Engineer: The target is a carrier domain-containing protein from Streptomyces.

Target sequence: MFNGAANEAFSDVDGISRVIGAEMGDILSRVPLTPDEDFAASGGDSLRAVDLINRLVDRWHPVEGDAAERLRAALVTAVFDQATPGHLAAVVVAESRPPAT

Starting binder: SEERERRIARLQFYIKELYKLVKVFSKKVGDEETYEEARRVYFKYKDSEDEEELKEVLIKLFNFASKALKKYERKIRRRFKRFRR

Modelled complex:
């Protein structure tokens, strides 16, 4: 599935958090995680984390390039720190913004 | 500090976990190059106490694991496609 209004999706932290929570739930065979529920504490091991990050990068940057690499690196660092939908959503939003002048 | 040491230990732990994943899936798909590169990176840096270096290693091993897992999933998908007929 592609986001037809990709910039709108990147600016909607709550919407992005709901998408990530749903992806986490799908991987864990449960209902979507809330923004404060931790993926690792909910049964997400390292293999499932790799699966998760692959899904998220493919969703928002399906074509390889610098933007996809930056998002992947930021998500990898974040998921092994605090793997909540809210935290990862903030990372997605931050990586969608142009660098400051 | 105690907090920095905890972050370093956590990074070392996940680096080891990711190396195990690369090892498993690269062998399943016969990707010896990815396995050998991951092994070299892991054993060179596994005892590092440089937090920024460990983050770079974590990302590198994650990328090897991601690549190996995608190859494995394609291999399984192709196998089931052939047997559906």
């Amino acid at each position: 599935m592609f986001n037809g209004a990709a910039n709108e999706a990147f600016s909607d932290v709550d919407g992005i958090s709901r998408v990530i929570g749903a992806e986490m739930g799908d991987i864990l065979s449960r209902v979507p995680l809330t923004p404060d529920e931790d993926f690792a504490a909910s049964g997400g091991d390292s293999l499932r984390a790799v699966d998760l990050i692959n899904r998220l990068v493919d969703r928002w940057h399906p074509v390889e390039g610098d933007a996809a690499e930056r998002l992947r690196a930021a998500l990898v660092t974040a998921v092994f720190d605090q793997a909540t939908p809210g935290h990862l959503a903030a990372v997605v939003v931050a990586e969608s913004r142009p660098p400051a002048t | 500090s105690e907090e920095r040491e905890r972050r370093i230990a956590r990074l070392q732990f996940y680096i080891k976990e990711l190396y195990k994943l690369v090892k498993v899936f690269s062998k399943k798909v016969g990707d010896e190059e990815t396995y050998e590169e991951a092994r070299r990176v892991y054993f060179k840096y596994k005892d590092s106490e440089d937090e920024e270096e460990l983050k770079e290693v974590l990302i590198k091993l994650f990328n090897f694991a991601s690549k190996a897992l995608k190859k494995y999933e394609r291999k399984i998908r192709r196998r089931f496609k052939r047997f559906r007929r």

Analyst: All structures and binding effects here are computed predictions, not measurements.

Engineer: Is the binder replacement L58→N affinity-enhancing, affinity-reducing or neutral?

Analyst: Strongly affinity-reducing, by prediction. In the binder's third helix, L58 lies against the target's V76 and F80. Asparagine reaches only F80, and its polar amide probably suits this greasy patch poorly. The starting binder remains the baseline.

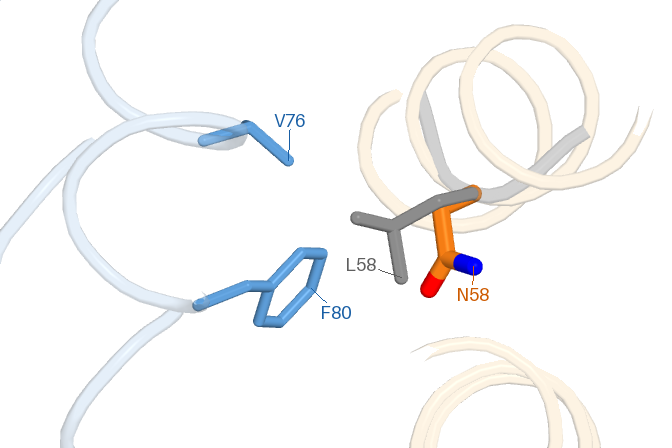
L58→N near target V76 and F80, with the old side chain gray, the new one orange and target residues blue. The close-ups each come from a single predicted structure, whose polar contacts are dashed; only those that persist from model to model count as bonds in the text.

Engineer: Briefly: L21→Y and binding?

Analyst: No real predicted effect, so the baseline stays. In the first helix, tyrosine covers target S46 and L47 just as leucine does. The ring seems tolerated, although binder L18 and F62 lose target F80, and binder L69 loses target L47.

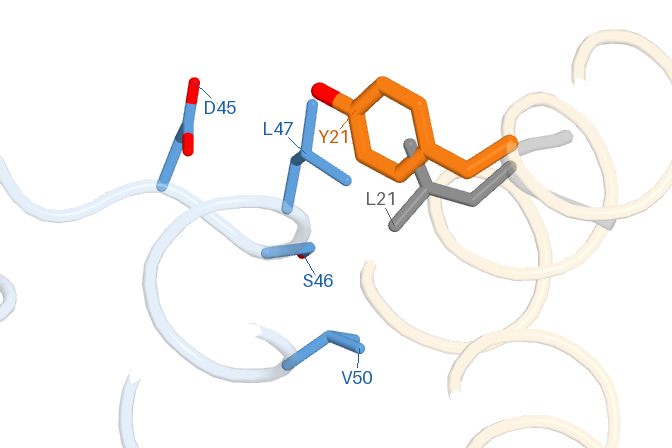
L21→Y beside target S46, L47 and V50.

Engineer: Does a design with L21→M and A65→S hold the target more tightly?

Analyst: Seemingly not; its predicted grip loosens sharply. Methionine keeps target S46 and L47 and adds V50, which third-helix position 65 only grazes as either alanine or serine. Binder L18 and F62 lose target F80, but that also happens with L21→Y, so the contacts don't explain the drop. Neither replacement is kept.

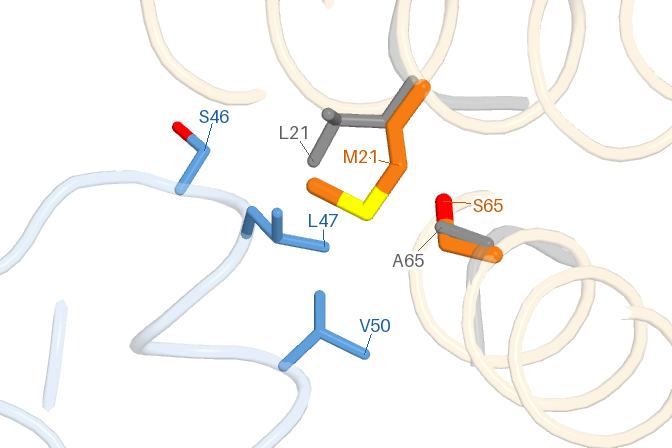
L21→M and A65→S with target S46, L47 and V50.

Engineer: How would you classify I59→T?

Analyst: As strongly affinity-reducing in the model, and it is dropped. From the third helix, isoleucine spans target A73 and V76. The smaller, more polar threonine retains only A73, which suggests that V76 needs nonpolar cover.

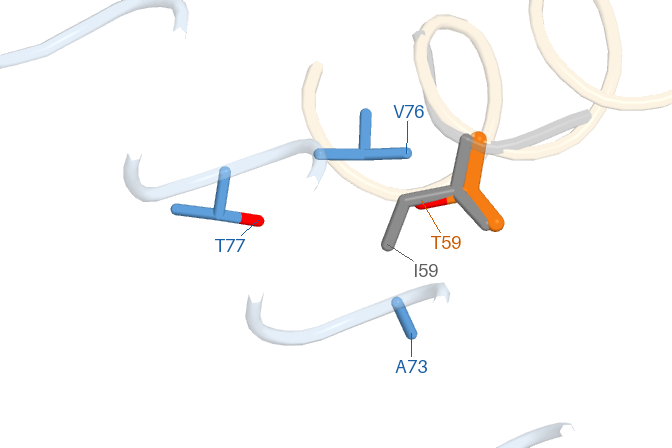
I59→T near target A73, V76 and T77.

Engineer: What does K70→R do to binding?

Analyst: Essentially nothing, by prediction, so lysine stays. Either side chain, further along the third helix, rests on target N54 and forms a salt bridge with D58, while sitting near the like-charged R72. The two positive residues appear interchangeable.

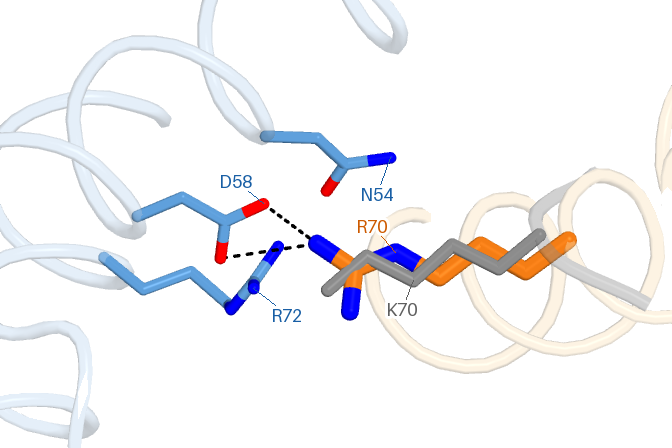
K70→R among target N54, D58 and R72.

Engineer: Is the hold tighter with F62→L?

Analyst: Apparently not; the modelled hold is far weaker, and the baseline stands. Binder F62, midway along the third helix, touches target V50, I53, V76 and F80. Leucine misses F80. Since L21→Y loses that contact harmlessly, the likelier cause is that leucine fills this hydrophobic space less fully.

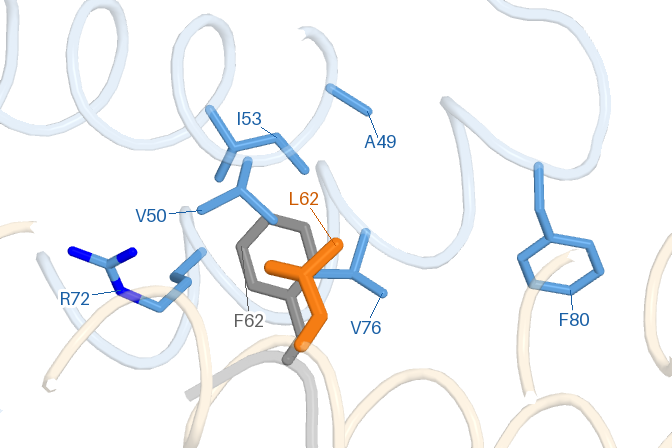
F62→L amid target V50, I53, V76 and F80.

Engineer: Which class does F25→Y with L69→M fall into?

Analyst: Affinity-enhancing, as predicted, and this becomes the baseline. First-helix Y25 still meets target L47, and third-helix M69 still meets L47 and V50. Binder K55 gains target T77, while binder F62 loses F80 and binder K70 loses N54 and its bridge to D58. These shifts give no clear reason for the gain, and neither replacement can be credited alone.

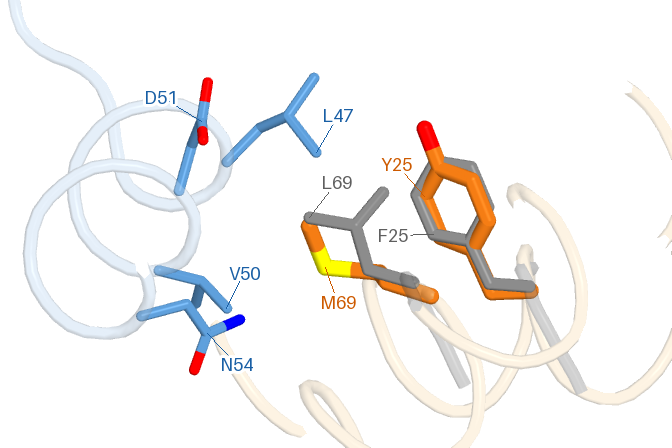
F25→Y and L69→M near target L47, V50, D51 and N54.

Engineer: In brief, L18→D with N63→Y?

Analyst: The pair greatly impairs predicted binding and is discarded. First-helix L18 leans on target F80, whereas aspartate only brushes S46 and V50. In the third helix, tyrosine trades a faint touch on target R72 for packing against target E69. Binder R10 and L11 gain F80 and binder F62 gains A49, but binder L58 loses F80 and K55 loses T77. A charge beside nonpolar surface may be costly, though the tyrosine could contribute.

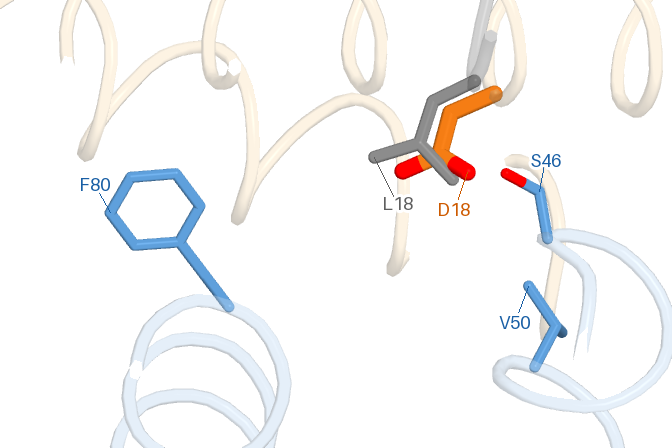
L18→D near target S46, V50 and F80.

Engineer: Does L21→K give a firmer grip?

Analyst: Seemingly not; the computed grip is much looser, so leucine stays. Lysine keeps target L47 but gives up S46. Target F80 passes from binder L18 and L58 to R10 and L11, and binder K55 loses target T77. A charged tip probably fits badly where uncharged leucine and tyrosine both serve.

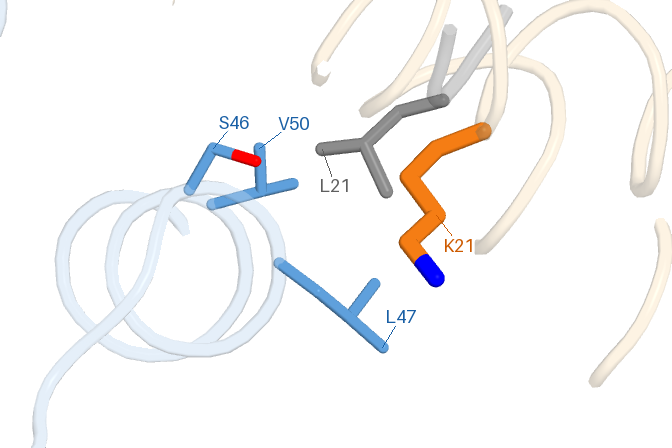
L21→K beside target S46, L47 and V50.

Engineer: Classify Y25→E together with L58→V.

Analyst: Strongly affinity-reducing, the predictions say, so neither is carried forward. Glutamate hardly reaches target L47, where tyrosine packs. Valine loses target F80 and only skims V76. Binder L18, K55 and I59 also lose packing, and binder E73 nears the like-charged target D51, although binder L21 gains V50. Both replacements plausibly strip hydrophobic cover, and their effects can't be separated.

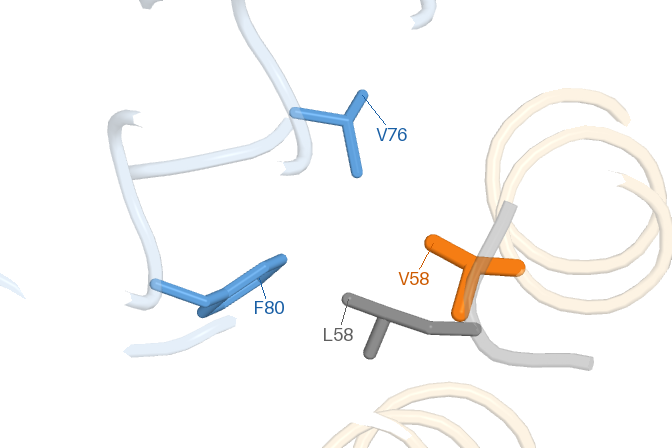
L58→V near target V76 and F80.

Engineer: And the effect of K55→M on binding?

Analyst: It improves predicted binding and joins the baseline. Early in the third helix, lysine touches target T77, while methionine reaches both T77 and F80. An uncharged, flexible chain probably sits better against that ring. Binder L18 loses F80, but first-helix R10 and L11 settle onto it, and binder R7 forms a salt bridge with target D81.

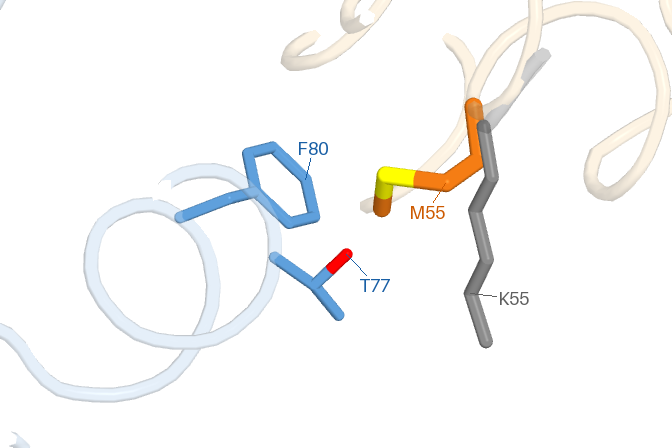
K55→M beside target T77 and F80.

Engineer: Does the S66→G design hold on more tightly?

Analyst: Seemingly yes, in the model, and it is the new baseline. Serine in the third helix hydrogen-bonds to target N54, and glycine makes a bond to it through the backbone. Binder K70 loses a salt bridge with target E64. Glycine usually destabilizes helices, but here it may allow a closer approach; the contacts alone don't establish why it helps.

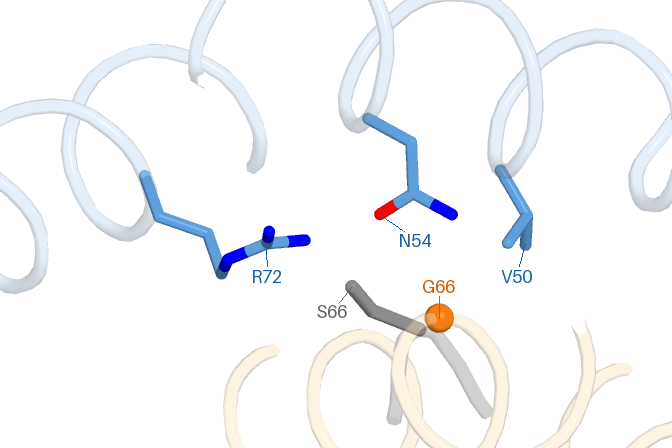
S66→G near target V50, N54 and R72.

Engineer: Enhancing, reducing or neutral: L11→F with F62→M?

Analyst: Reducing, by a large predicted margin, so the baseline is unchanged. Position 11 still meets target F80, and position 62 still meets A49, V50, I53 and V76, so the contacts offer no explanation. Losing the ring at 62 would echo F62→L, but the bulkier F11 could also be responsible.

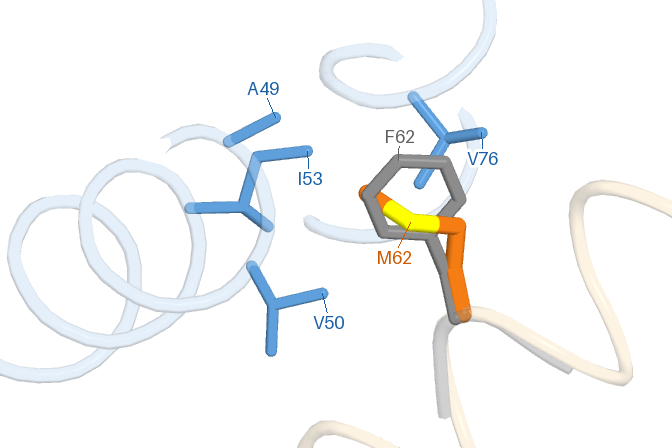
F62→M amid target A49, V50, I53 and V76.

Engineer: Briefly, what about R10→V with G66→M?

Analyst: Predicted binding suffers badly, and both are set aside. Arginine lies against target F80 and hydrogen-bonds to its backbone; valine makes no lasting contact, and binder R7 also loses its packing on F80. Methionine packs against target N54 and R72 in place of glycine's backbone bond. Lost hydrogen bonds or crowding at 66 could each matter.

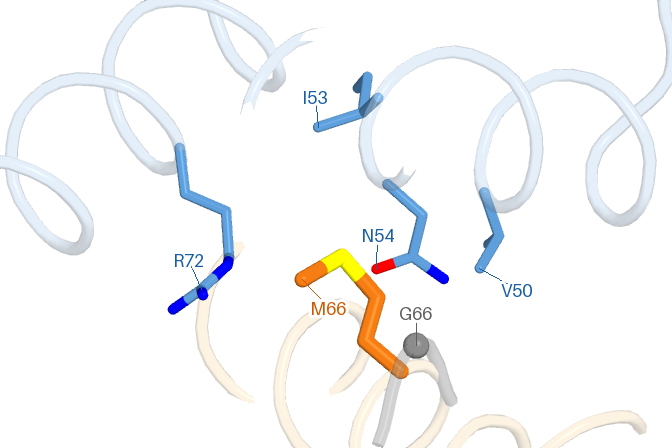
G66→M near target V50, I53, N54 and R72.

Engineer: Does L21→I tighten the hold?

Analyst: Apparently not; the expected grip stays similar, and leucine remains. Isoleucine covers the same target residues, S46 and L47, with similar size and hydrophobicity, so the branching seems to matter little.

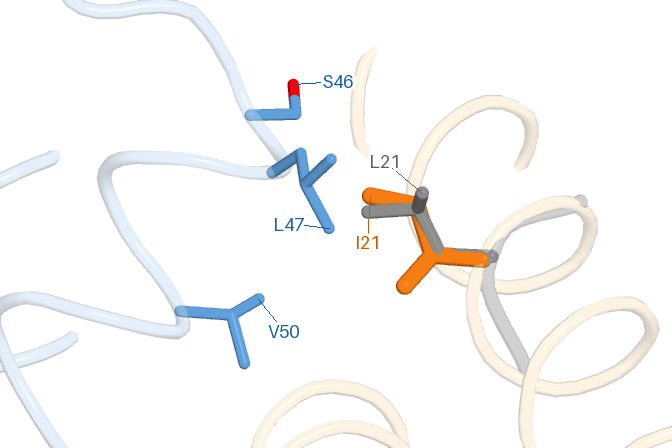
L21→I beside target S46, L47 and V50.

Engineer: How does R10→K with R82→P classify?

Analyst: Neutral, by prediction, and neither is adopted. Lysine preserves arginine's packing on target F80 and the hydrogen bond to its backbone. Binder position 82 is in a loop and has no stable target contact as either residue.

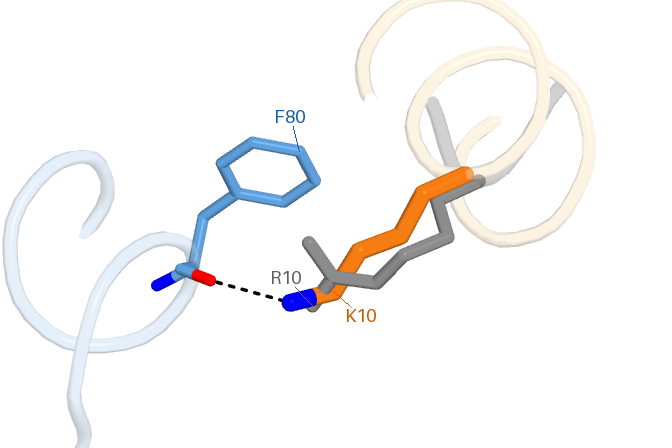
R10→K beside target F80.

Engineer: What does L21→K do on the present baseline?

Analyst: It impairs predicted binding, though less severely than before, and is again left out. Lysine once more holds target L47 and loses S46, this time without changes elsewhere, which supports a local mismatch.

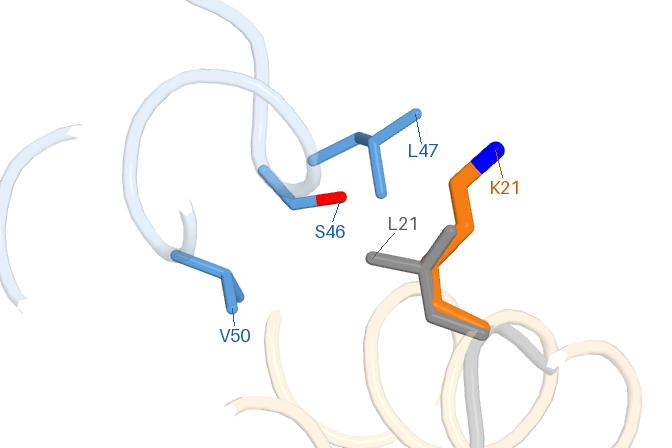
L21→K near target S46, L47 and V50.

Engineer: Is the grip tighter with R10→K alone?

Analyst: Seemingly not; the modelled grip is similar, so arginine stays. Both have a long stalk to lay on target F80 and a positive end to donate a hydrogen bond to its backbone, which may be all this position needs.

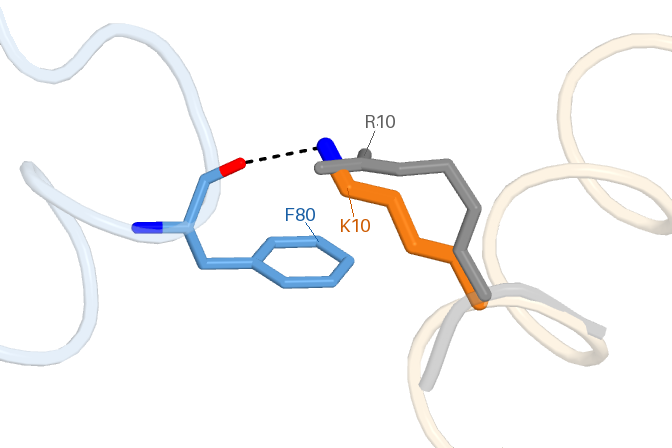
R10→K against target F80.

Engineer: How would you classify M55→Y with A65→Y?

Analyst: As strongly affinity-reducing in the predictions, so the baseline stands. There, binder M55 lies on target T77 and F80, and binder A65 on target V50. With both tyrosines, the binder cannot be placed reliably, so there are no new contacts to interpret. Crowding by either ring is only a guess.

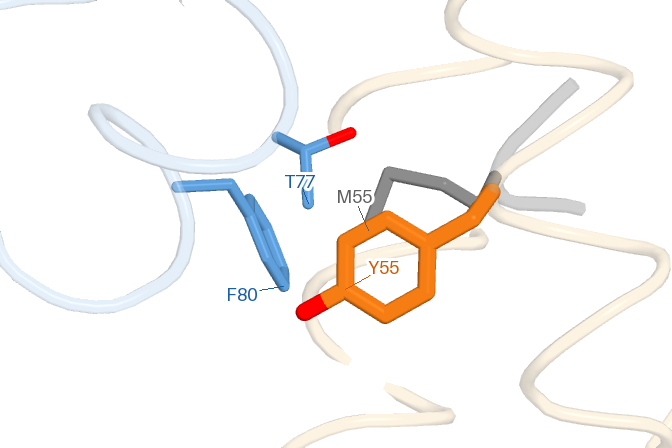
M55→Y near target T77 and F80.

Engineer: Which design is best overall?

Analyst: The one carrying F25→Y, K55→M, S66→G and L69→M. It is predicted to bind far better than the starting binder, and its interface is modelled with confidence.

Final binder: SEERERRIARLQFYIKELYKLVKVYSKKVGDEETYEEARRVYFKYKDSEDEEELMEVLIKLFNFAGKAMKKYERKIRRRFKRFRR

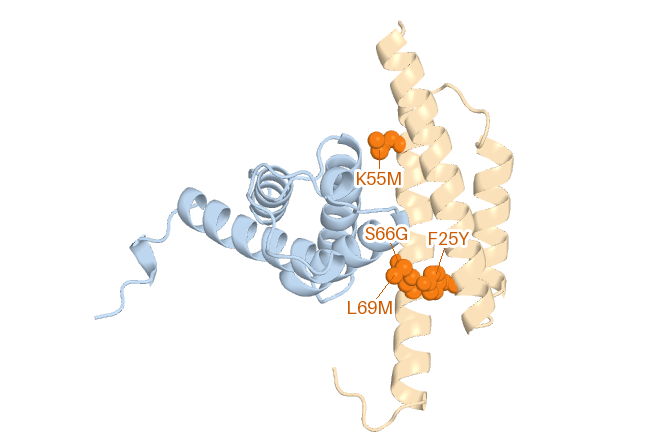
The final complex, with the target pale blue, the binder pale orange and side chains that differ from the start as orange spheres.

Engineer: What does this target want from a binder?

Analyst: The predictions favor broad nonpolar cover over its helical face. Binder F62 sits centrally on target A49, V50, I53 and V76, and does best as phenylalanine. Binder L58 and I59 need full-sized hydrophobic side chains over target V76. Target F80 is surrounded by binder R7, R10, L11, Y14, L58 and M55, with methionine preferred to lysine at 55. Target L47 takes binder Y25, M69 and an uncharged residue at 21, where leucine, isoleucine and tyrosine fare alike.

Among the polar contacts, the predictions favor glycine at binder 66 facing target N54, and accept arginine or lysine at binder 10, by the backbone of target F80, and at binder 70, near target D58. Binder R7 pairs with target D81.

They argue against lysine at binder 21 and against smaller or more polar residues at 58, 59 and 62. Acidic residues at 18 or 25, valine at 10, and added bulk at 65 or 66 also look risky, though that evidence comes only from paired replacements.